The target is a YbaB/EbfC DNA-binding family protein from Thermomonosporaceae.

Target sequence: MHDGKDREPLVQTVTSGRVAEDDVARAERAVRSVLAGVPGRTASARVTLTVLGEPAPPRPALAQAIVELDGRRLRAQAAARSLPEAIELMQHRLAHKASWAA

Starting antibody Fv, with the heavy chain (HC) and light chain (LC) each numbered sequentially: VH: EVQLQESGPSLVKPSQTLSLTCSVTGDSITRNFWNWIRKFPGNKLEYMGYIFYNGSTNYNPSLKSRISITRDTSKNQYYLQLNSVTTEDTATYYCAREDGGSGKLYWGQGTTLTVSS VL: DVLMTQTPLSLPVSLGDQASISCRSSQSLLDSDGDNYLEWYLQKPGQSPKLLIYKASNRESGVPDRFSGSGSGTDFTLKISRVEAEDLGVYYCFQSYYLPYTFGAGTKLELK

Structure prediction before any mutation:
Amino acid sequence: MHDGKDREPLVQTVTSGRVAEDDVARAERAVRSVLAGVPGRTASARVTLTVLGEPAPPRPALAQAIVELDGRRLRAQAAARSLPEAIELMQHRLAHKASWAA
Amino acid sequence: EVQLQESGPSLVKPSQTLSLTCSVTGDSITRNFWNWIRKFPGNKLEYMGYIFYNGSTNYNPSLKSRISITRDTSKNQYYLQLNSVTTEDTATYYCAREDGGSGKLYWGQGTTLTVSS
Amino acid sequence: DVLMTQTPLSLPVSLGDQASISCRSSQSLLDSDGDNYLEWYLQKPGQSPKLLIYKASNRESGVPDRFSGSGSGTDFTLKISRVEAEDLGVYYCFQSYYLPYTFGAGTKLELK
Repeated sequence: MHDGKDREPLVQTVTSGRVAEDDVARAERAVRSVLAGVPGRTASARVTLTVLGEPAPPRPALAQAIVELDGRRLRAQAAARSLPEAIELMQHRLAHKASWAA
Repeated sequence: EVQLQESGPSLVKPSQTLSLTCSVTGDSITRNFWNWIRKFPGNKLEYMGYIFYNGSTNYNPSLKSRISITRDTSKNQYYLQLNSVTTEDTATYYCAREDGGSGKLYWGQGTTLTVSS
Repeated sequence: DVLMTQTPLSLPVSLGDQASISCRSSQSLLDSDGDNYLEWYLQKPGQSPKLLIYKASNRESGVPDRFSGSGSGTDFTLKISRVEAEDLGVYYCFQSYYLPYTFGAGTKLELK
């Protein structure tokens, strides 16, 4: 028997490179915020945060979310100069994927 | 049918704060993205920022120190505030709904604002 | 910011001509699902911008089939197979893949 919606969605974060705990919290809040506003069943998400090392490319910070929502898998990702920027852009793209065309 | 209508003053003096209202009917501002865009004399468009359905905002960095976008969900309205205006802020201001999934914009009627002494 | 370069900036035509407008972005607008976040808008005199094409190649409902969009990544084209008087105005390309969103400078389609 499914428990209904008493439990929050699980958001699991994997990191590579120099990723601060504040940025992990930022990414998890960003994904949870998108999911809280989307009609539908409880979802789960995997977040991947990466900071590429030397020599650093122009946009070394990477953020990706893969979300299971109502039996669909949604993916959003972004690269930026910093993790806060990458997370914000990833959140924006995730929101576009999670929002239905209405 | 979704409709967006901008309202506010048509004339503001330099150094003052511009305040505009977008009134939305036919849809709820607790869904989608809600944008402000302006068109300068000479037809150049500039994206200003949005408020997302969860209340979070994103602003064009060129305006970040001066811009604020807020909302009142009980009135189904969202707002633009632009501080410290100059004559270069003279433009037609549009609100626009942005549909998720595609990024399509559906524009309001526009309101022309002149910044002059 | 992503630069959107439109050419030409002015396009004089005769009614019935074929018209073609180019938009080039400084960054790829193609996502991992194969969607291009590139739209075309038309603003007729005295009106608000109206959506013509979304995701580079899809016509919005109610848009005549003489309008077509093509391209991917950084290079995009809007074509009008037979220009009609109602098609005159300023055409803008628009990207919503990077923040802030950015527009092209516009192409004025006008009679010779």

All structures and changes in binding described here are computed from predicted interfaces, and none is measured.

## Variant 1: HC Y50T/G103N

In the starting design, HC Tyr50 in CDR-H2 hydrogen-bonds to and rests against target His92, while HC Gly103 in CDR-H3 only grazes target His96. The double mutation is favored by the calculation and becomes the best design so far.

Thr50 has no stable contact with the target, and HC Phe33 also loses touch with His92. Asn103, however, lies against His96 and hydrogen-bonds to it. HC Tyr53 gains contact with target Val38, and HC Asn54 bonds to the backbone of target Ser33. A polar partner for His96 may outweigh the losses at His92, but neither mutation is tested alone.

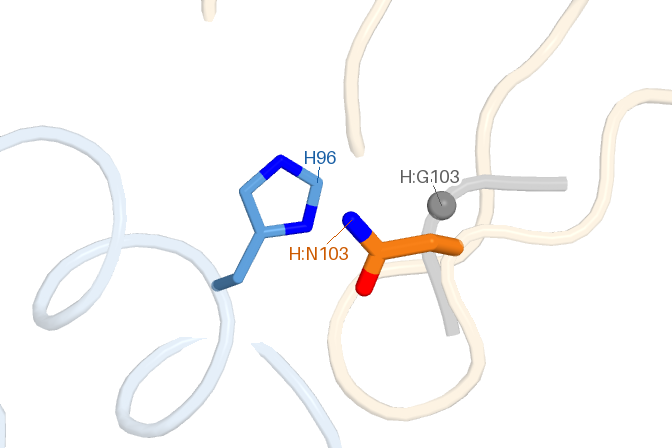
HC G103N beside target His96, with the old side chain in gray, the new one in orange and target residues in blue. Only one of the repeated predictions is pictured each time, with dashes for its possible hydrogen bonds; a bond that most other predictions lack is treated as absent in the text.

## Variant 2: HC G101R

HC Gly101 in CDR-H3 makes marginal contact with target His96 and Trp100. The calculation is indifferent to arginine here, and the mutation is not kept.

Arg101 merely brushes target Ser99 and Ala101, and HC Asn103 no longer packs against His96. The long side chain appears to fit without finding a partner for its charge.

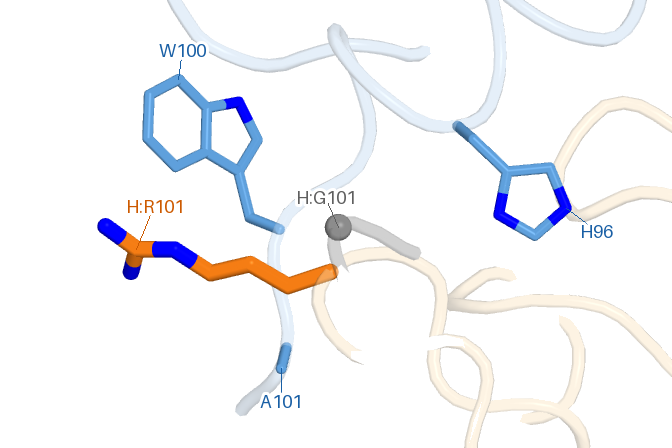
HC G101R with target His96, Trp100 and Ala101.

## Variant 3: HC Y53F

HC Tyr53 in CDR-H2 hydrogen-bonds to the backbone of target Val34 and leans on Val38. Removing its hydroxyl is disfavored by the calculation, so tyrosine stays.

Phe53 contacts target Gly37, Val38 and Ala95 but cannot form the hydrogen bond. The extra nonpolar contact apparently does not replace a directional bond to the target helix.

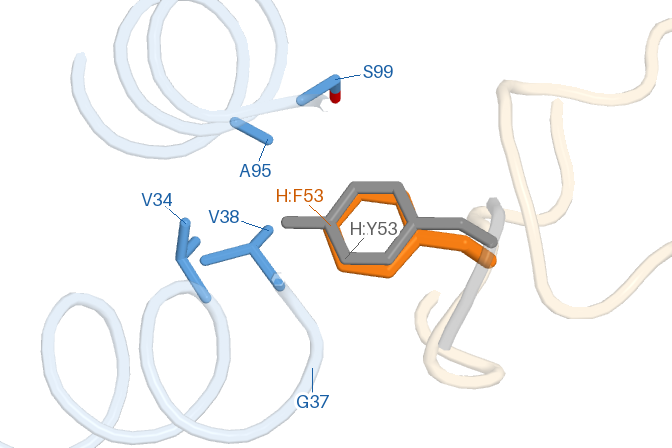
HC Y53F with target Val34, Gly37, Val38, Ala95 and Ser99.

## Variant 4: HC G100D

HC Gly100 in CDR-H3 lies at the edge of contact with target His96, Ser99 and Trp100. Aspartate is strongly disfavored by the calculation and is dropped.

The variant cannot be placed reliably on the target, so its contacts are unknown. There may be little room for a side chain here, or the loop may need a backbone conformation that glycine adopts most easily.

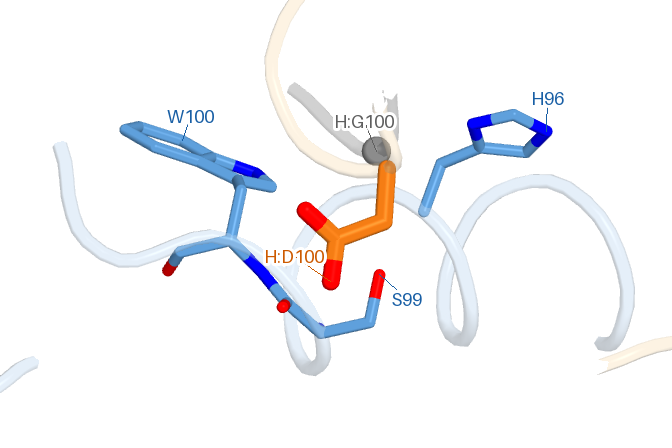
HC G100D, laid onto the earlier design's pose, with target His96, Ser99 and Trp100.

## Variant 5: HC G100N

The same glycine, lightly touching target His96, Ser99 and Trp100, now becomes asparagine, the neutral counterpart of aspartate. This too is strongly disfavored, and Gly100 remains.

Again the predicted binding mode is uncertain. The shared result suggests that size or backbone geometry matters more here than charge.

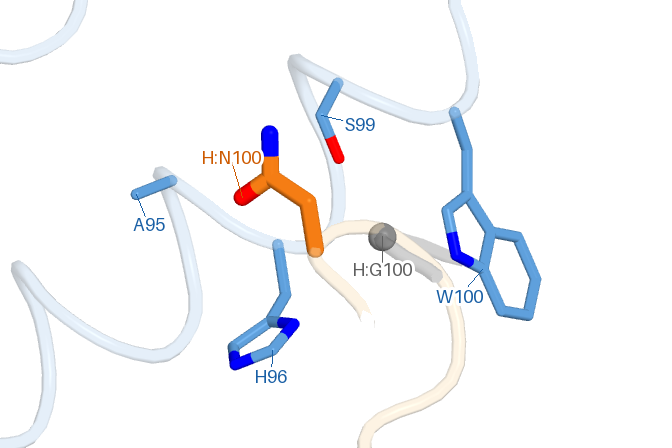
HC G100N with target Ala95, His96, Ser99 and Trp100.

## Variant 6: LC L99A

LC Leu99 in CDR-L3 sits against target Leu89 and His92. The calculation disfavors alanine by a wide margin, and leucine is retained.

Ala99 still touches Leu89 but no longer reaches His92. LC Tyr98 loses Leu89, and HC Asn58 loses its hydrogen bond to target Glu88. On the heavy chain, Phe33 now meets His92, Phe52 meets target Gln91, and Lys64 forms a salt bridge with Glu88. These gains do not compensate, probably because the leucine fills a nonpolar space against the helix that a methyl group leaves open.

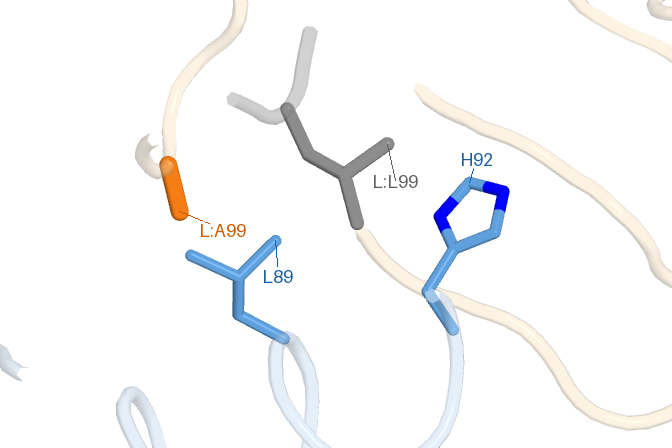
LC L99A with target Leu89 and His92.

## Variant 7: LC Y97R

LC Tyr97 in CDR-L3 lies against target Arg93 and hydrogen-bonds to it through its own backbone. Arginine is heavily disfavored by the calculation and is not carried forward.

No dependable arrangement of the complex emerges. A likely cause is that a flat ring, well suited to lying along an arginine, gives way to a positive charge that repels it.

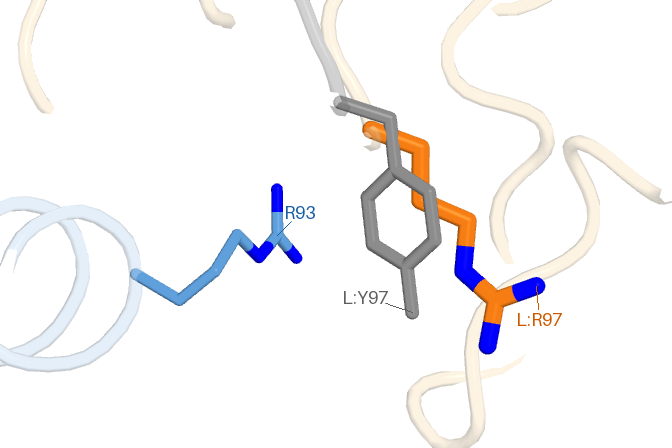
LC Y97R with target Arg93.

## Variant 8: HC F52W

HC Phe52 in CDR-H2 contacts target Ala95. The calculation favors tryptophan, and this variant becomes the best design so far.

Trp52 keeps Ala95 and extends over target Gln91 and His92, although HC Asn58 gives up its hydrogen bond to Glu88. The larger ring covers more of the helix face, which plausibly outweighs a polar contact at the edge.

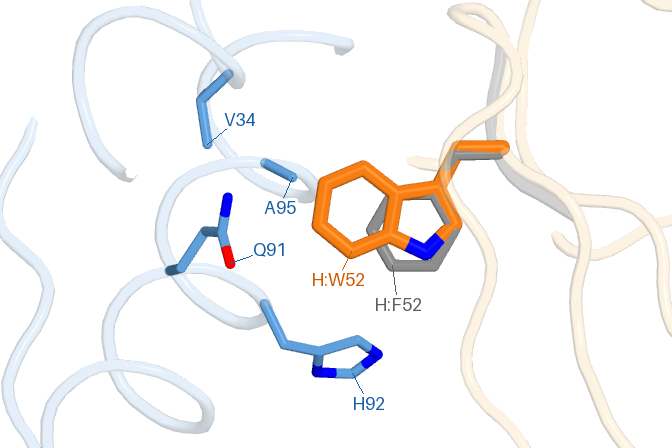
HC F52W with target Val34, Gln91, His92 and Ala95.

## Variant 9: LC D33K

LC Asp33 in CDR-L1 forms a salt bridge with target Lys97. Reversing its charge is strongly disfavored by the calculation, so aspartate is kept.

The position of the variant on the target is poorly defined. The mutation presumably replaces attraction to Lys97 with repulsion.

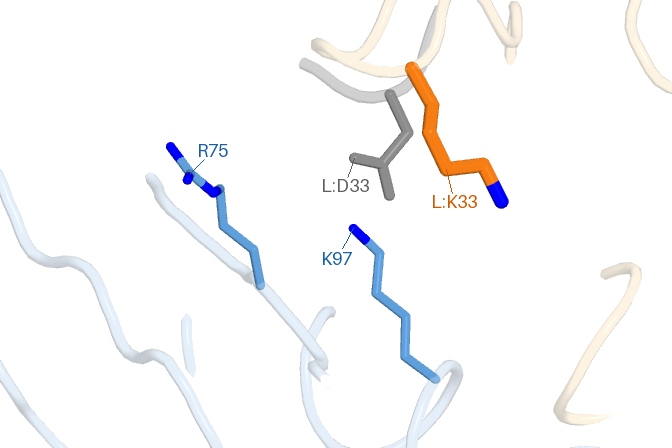
LC D33K, laid onto the earlier design's pose, with target Arg75 and Lys97.

## Variant 10: LC Q27Y

LC Gln27 in CDR-L1 just reaches Arg59 in a target loop. Tyrosine is neither favored nor disfavored, and the best design so far is unchanged.

Tyr27 does settle against Arg59, but this peripheral contact seems to add little.

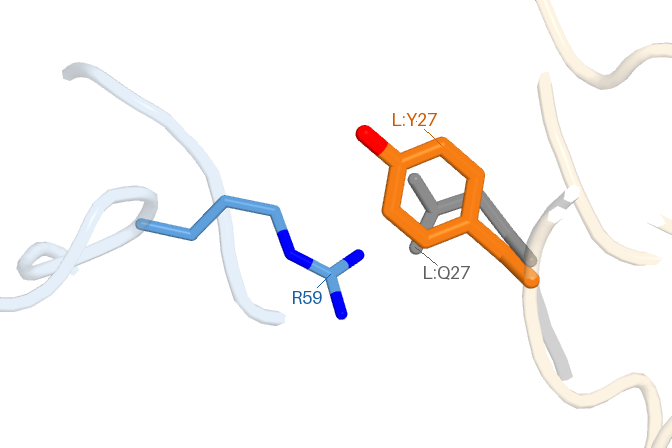
LC Q27Y with target Arg59.

## Variant 11: HC F33N

HC Phe33 in CDR-H1 rests on target Ala95, His96 and Ser99. The calculation strongly disfavors asparagine, which is discarded.

The model finds no trustworthy pose for this variant. A small polar side chain probably cannot supply the broad surface that the ring presents to the helix.

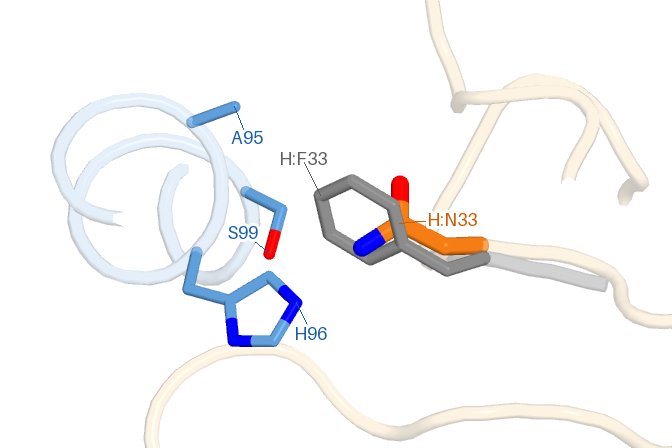
HC F33N with target Ala95, His96 and Ser99.

## Variant 12: HC G100Q/LC Y101F

In the best design so far, HC Gly100 hydrogen-bonds through its backbone to target His96. LC Tyr101 in CDR-L3 both touches and hydrogen-bonds to target His92. The pair of mutations is strongly disfavored by the calculation, and neither is kept.

Gln100 bonds to the backbone of target Ala95 and contacts Ser99, while Phe101 stays against His92 without the hydrogen bond. HC Phe33 and Glu98 gain contacts with His92, and HC Asn58 regains Glu88. HC Tyr53, however, loses target Val34, Val38 and Ser99. A side chain at HC position 100 may displace Tyr53, which would fit the earlier results there, but its effect cannot be separated from that of the missing LC hydroxyl.

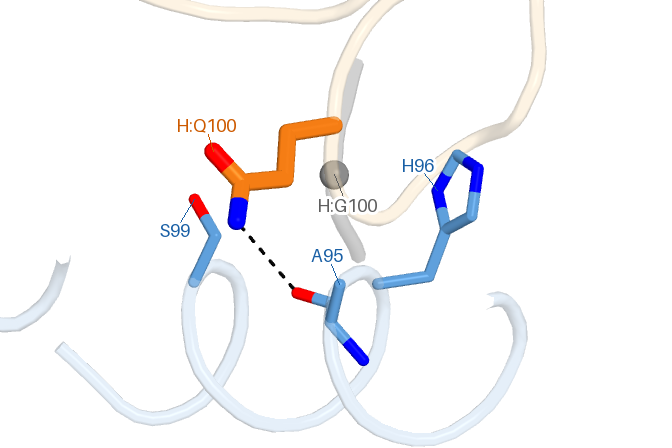
HC G100Q with target Ala95, His96 and Ser99.

## Variant 13: HC D99I

HC Asp99 in CDR-H3 has only slight contact with target His96. Isoleucine is favored by the calculation and is carried into the best design so far.

Ile99 is just as marginal to the interface, so contacts do not explain the gain. An effect on the shape or charge of the loop is possible.

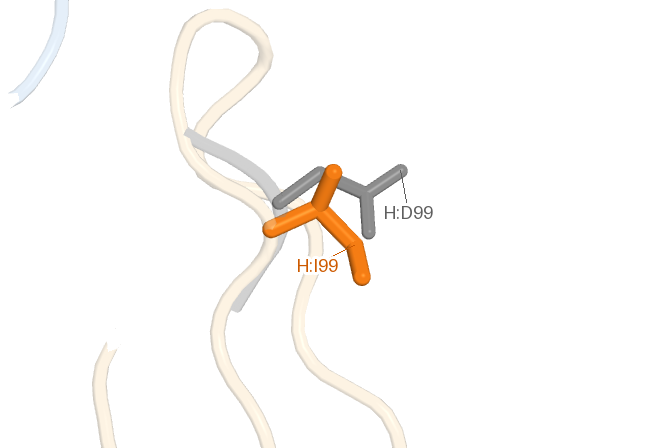
HC D99I, with no target residue near enough to be drawn.

## Variant 14: HC N54S/LC Y97V

HC Asn54 in CDR-H2 hydrogen-bonds to target Ser33, including its backbone. LC Tyr97 lies along target Arg93 and bonds to it through the binder backbone. The calculation disfavors the combination, and both original residues stay.

Ser54 has no lasting contact with the target. Val97 preserves the backbone bond but loses the packing against Arg93. HC Gly101 also loses a backbone bond to His96, while LC Ser32 gains contact with target Gln77. Both shorter side chains seem to fall short of their partners, and either could account for the result.

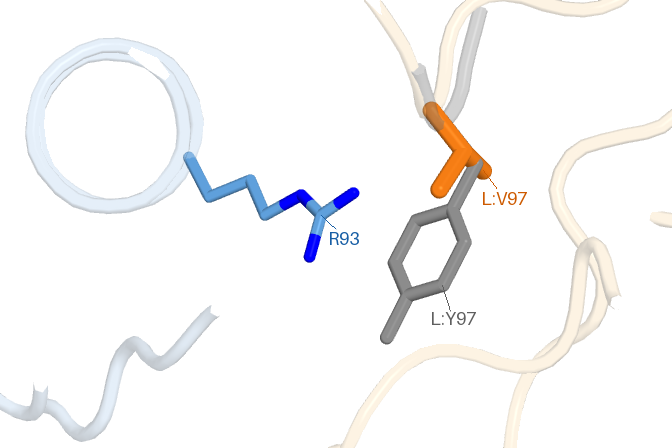
LC Y97V with target Arg93.

## Variant 15: HC F33N

This mutation is repeated in the design containing HC Ile99, where Phe33 contacts target Ala95 and His96. Once more it is strongly disfavored by the calculation and is left out.

Here Asn33 hydrogen-bonds to target Ser99 but loses the contacts of the ring. LC Tyr101 switches its hydrogen bond from His92 to His96, LC Ser96 gains a backbone bond to His92, and HC Gly101 loses one to His96. The results in both backgrounds suggest that this position needs nonpolar bulk more than a hydrogen bond.

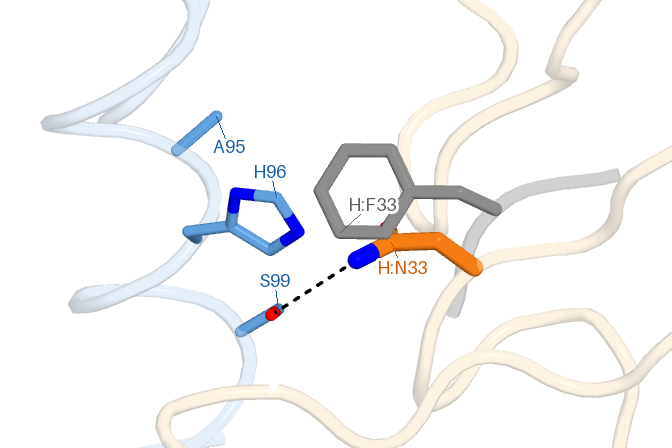
HC F33N with target Ala95, His96 and Ser99.

## Variant 16: LC Y97H

LC Tyr97, with its packing and backbone bond to target Arg93, is now changed to histidine. The calculation shows no clear preference, and tyrosine remains.

His97 preserves both interactions and adds a side-chain hydrogen bond to Arg93, while LC Ser32 touches target Gln77. Taken with the arginine and valine variants, this suggests that a flat, uncharged ring suits the position, with little benefit from the extra bond.

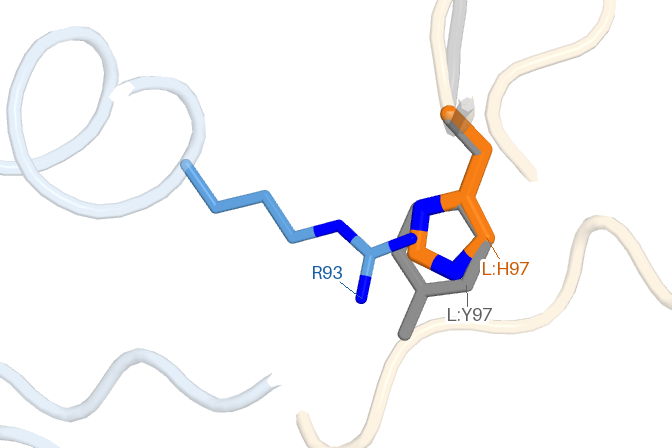
LC Y97H with target Arg93.

## Overall design and target preferences

The best design overall is variant 13, which carries HC Y50T/F52W/D99I/G103N and an unchanged light chain. The calculation strongly favors it over the starting design, and its interface is predicted with confidence.

Final sequence: VH: EVQLQESGPSLVKPSQTLSLTCSVTGDSITRNFWNWIRKFPGNKLEYMGTIWYNGSTNYNPSLKSRISITRDTSKNQYYLQLNSVTTEDTATYYCAREIGGSNKLYWGQGTTLTVSS VL: DVLMTQTPLSLPVSLGDQASISCRSSQSLLDSDGDNYLEWYLQKPGQSPKLLIYKASNRESGVPDRFSGSGSGTDFTLKISRVEAEDLGVYYCFQSYYLPYTFGAGTKLELK

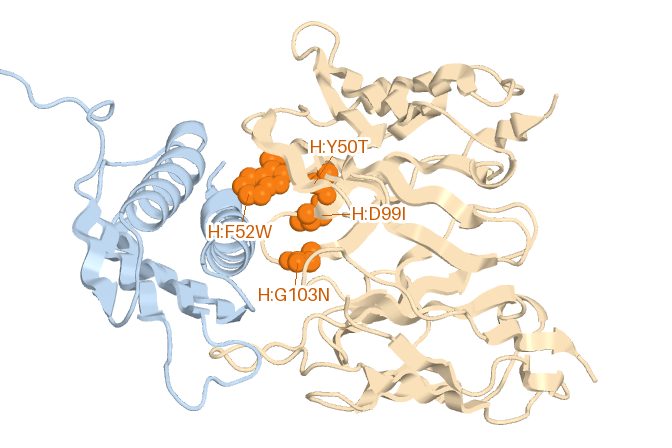
The whole final complex, with the target in pale blue, the binder in pale orange and the side chains that differ from the start as orange spheres.

The predictions favor a binder that covers the target helix from Glu88 to Lys97 with large side chains. Tryptophan at HC 52 spans Gln91, His92 and Ala95, phenylalanine at HC 33 covers Ala95 and His96, and leucine at LC 99 fills the space by Leu89 and His92. Target Arg93 is best met by a tyrosine or histidine ring at LC 97, and Lys97 by aspartate at LC 33.

Hydrogen bonds surround this core. The hydroxyl of HC Tyr53 is preferred for the backbone of target Val34. The favored design also pairs HC Asn54 with Ser33, LC Tyr101 with His92, and HC Glu98, Asn103 and the Gly101 backbone with His96, though the value of each of these bonds is not isolated. Isoleucine is favored over aspartate at HC 99 for reasons the contacts do not reveal.

The predictions argue against positive charges facing Arg93 or Lys97, against shrinking HC Phe33 or LC Leu99, and against replacing HC Gly100, at least with the polar residues tried. Larger side chains at HC 101 and LC 27 bring no predicted gain.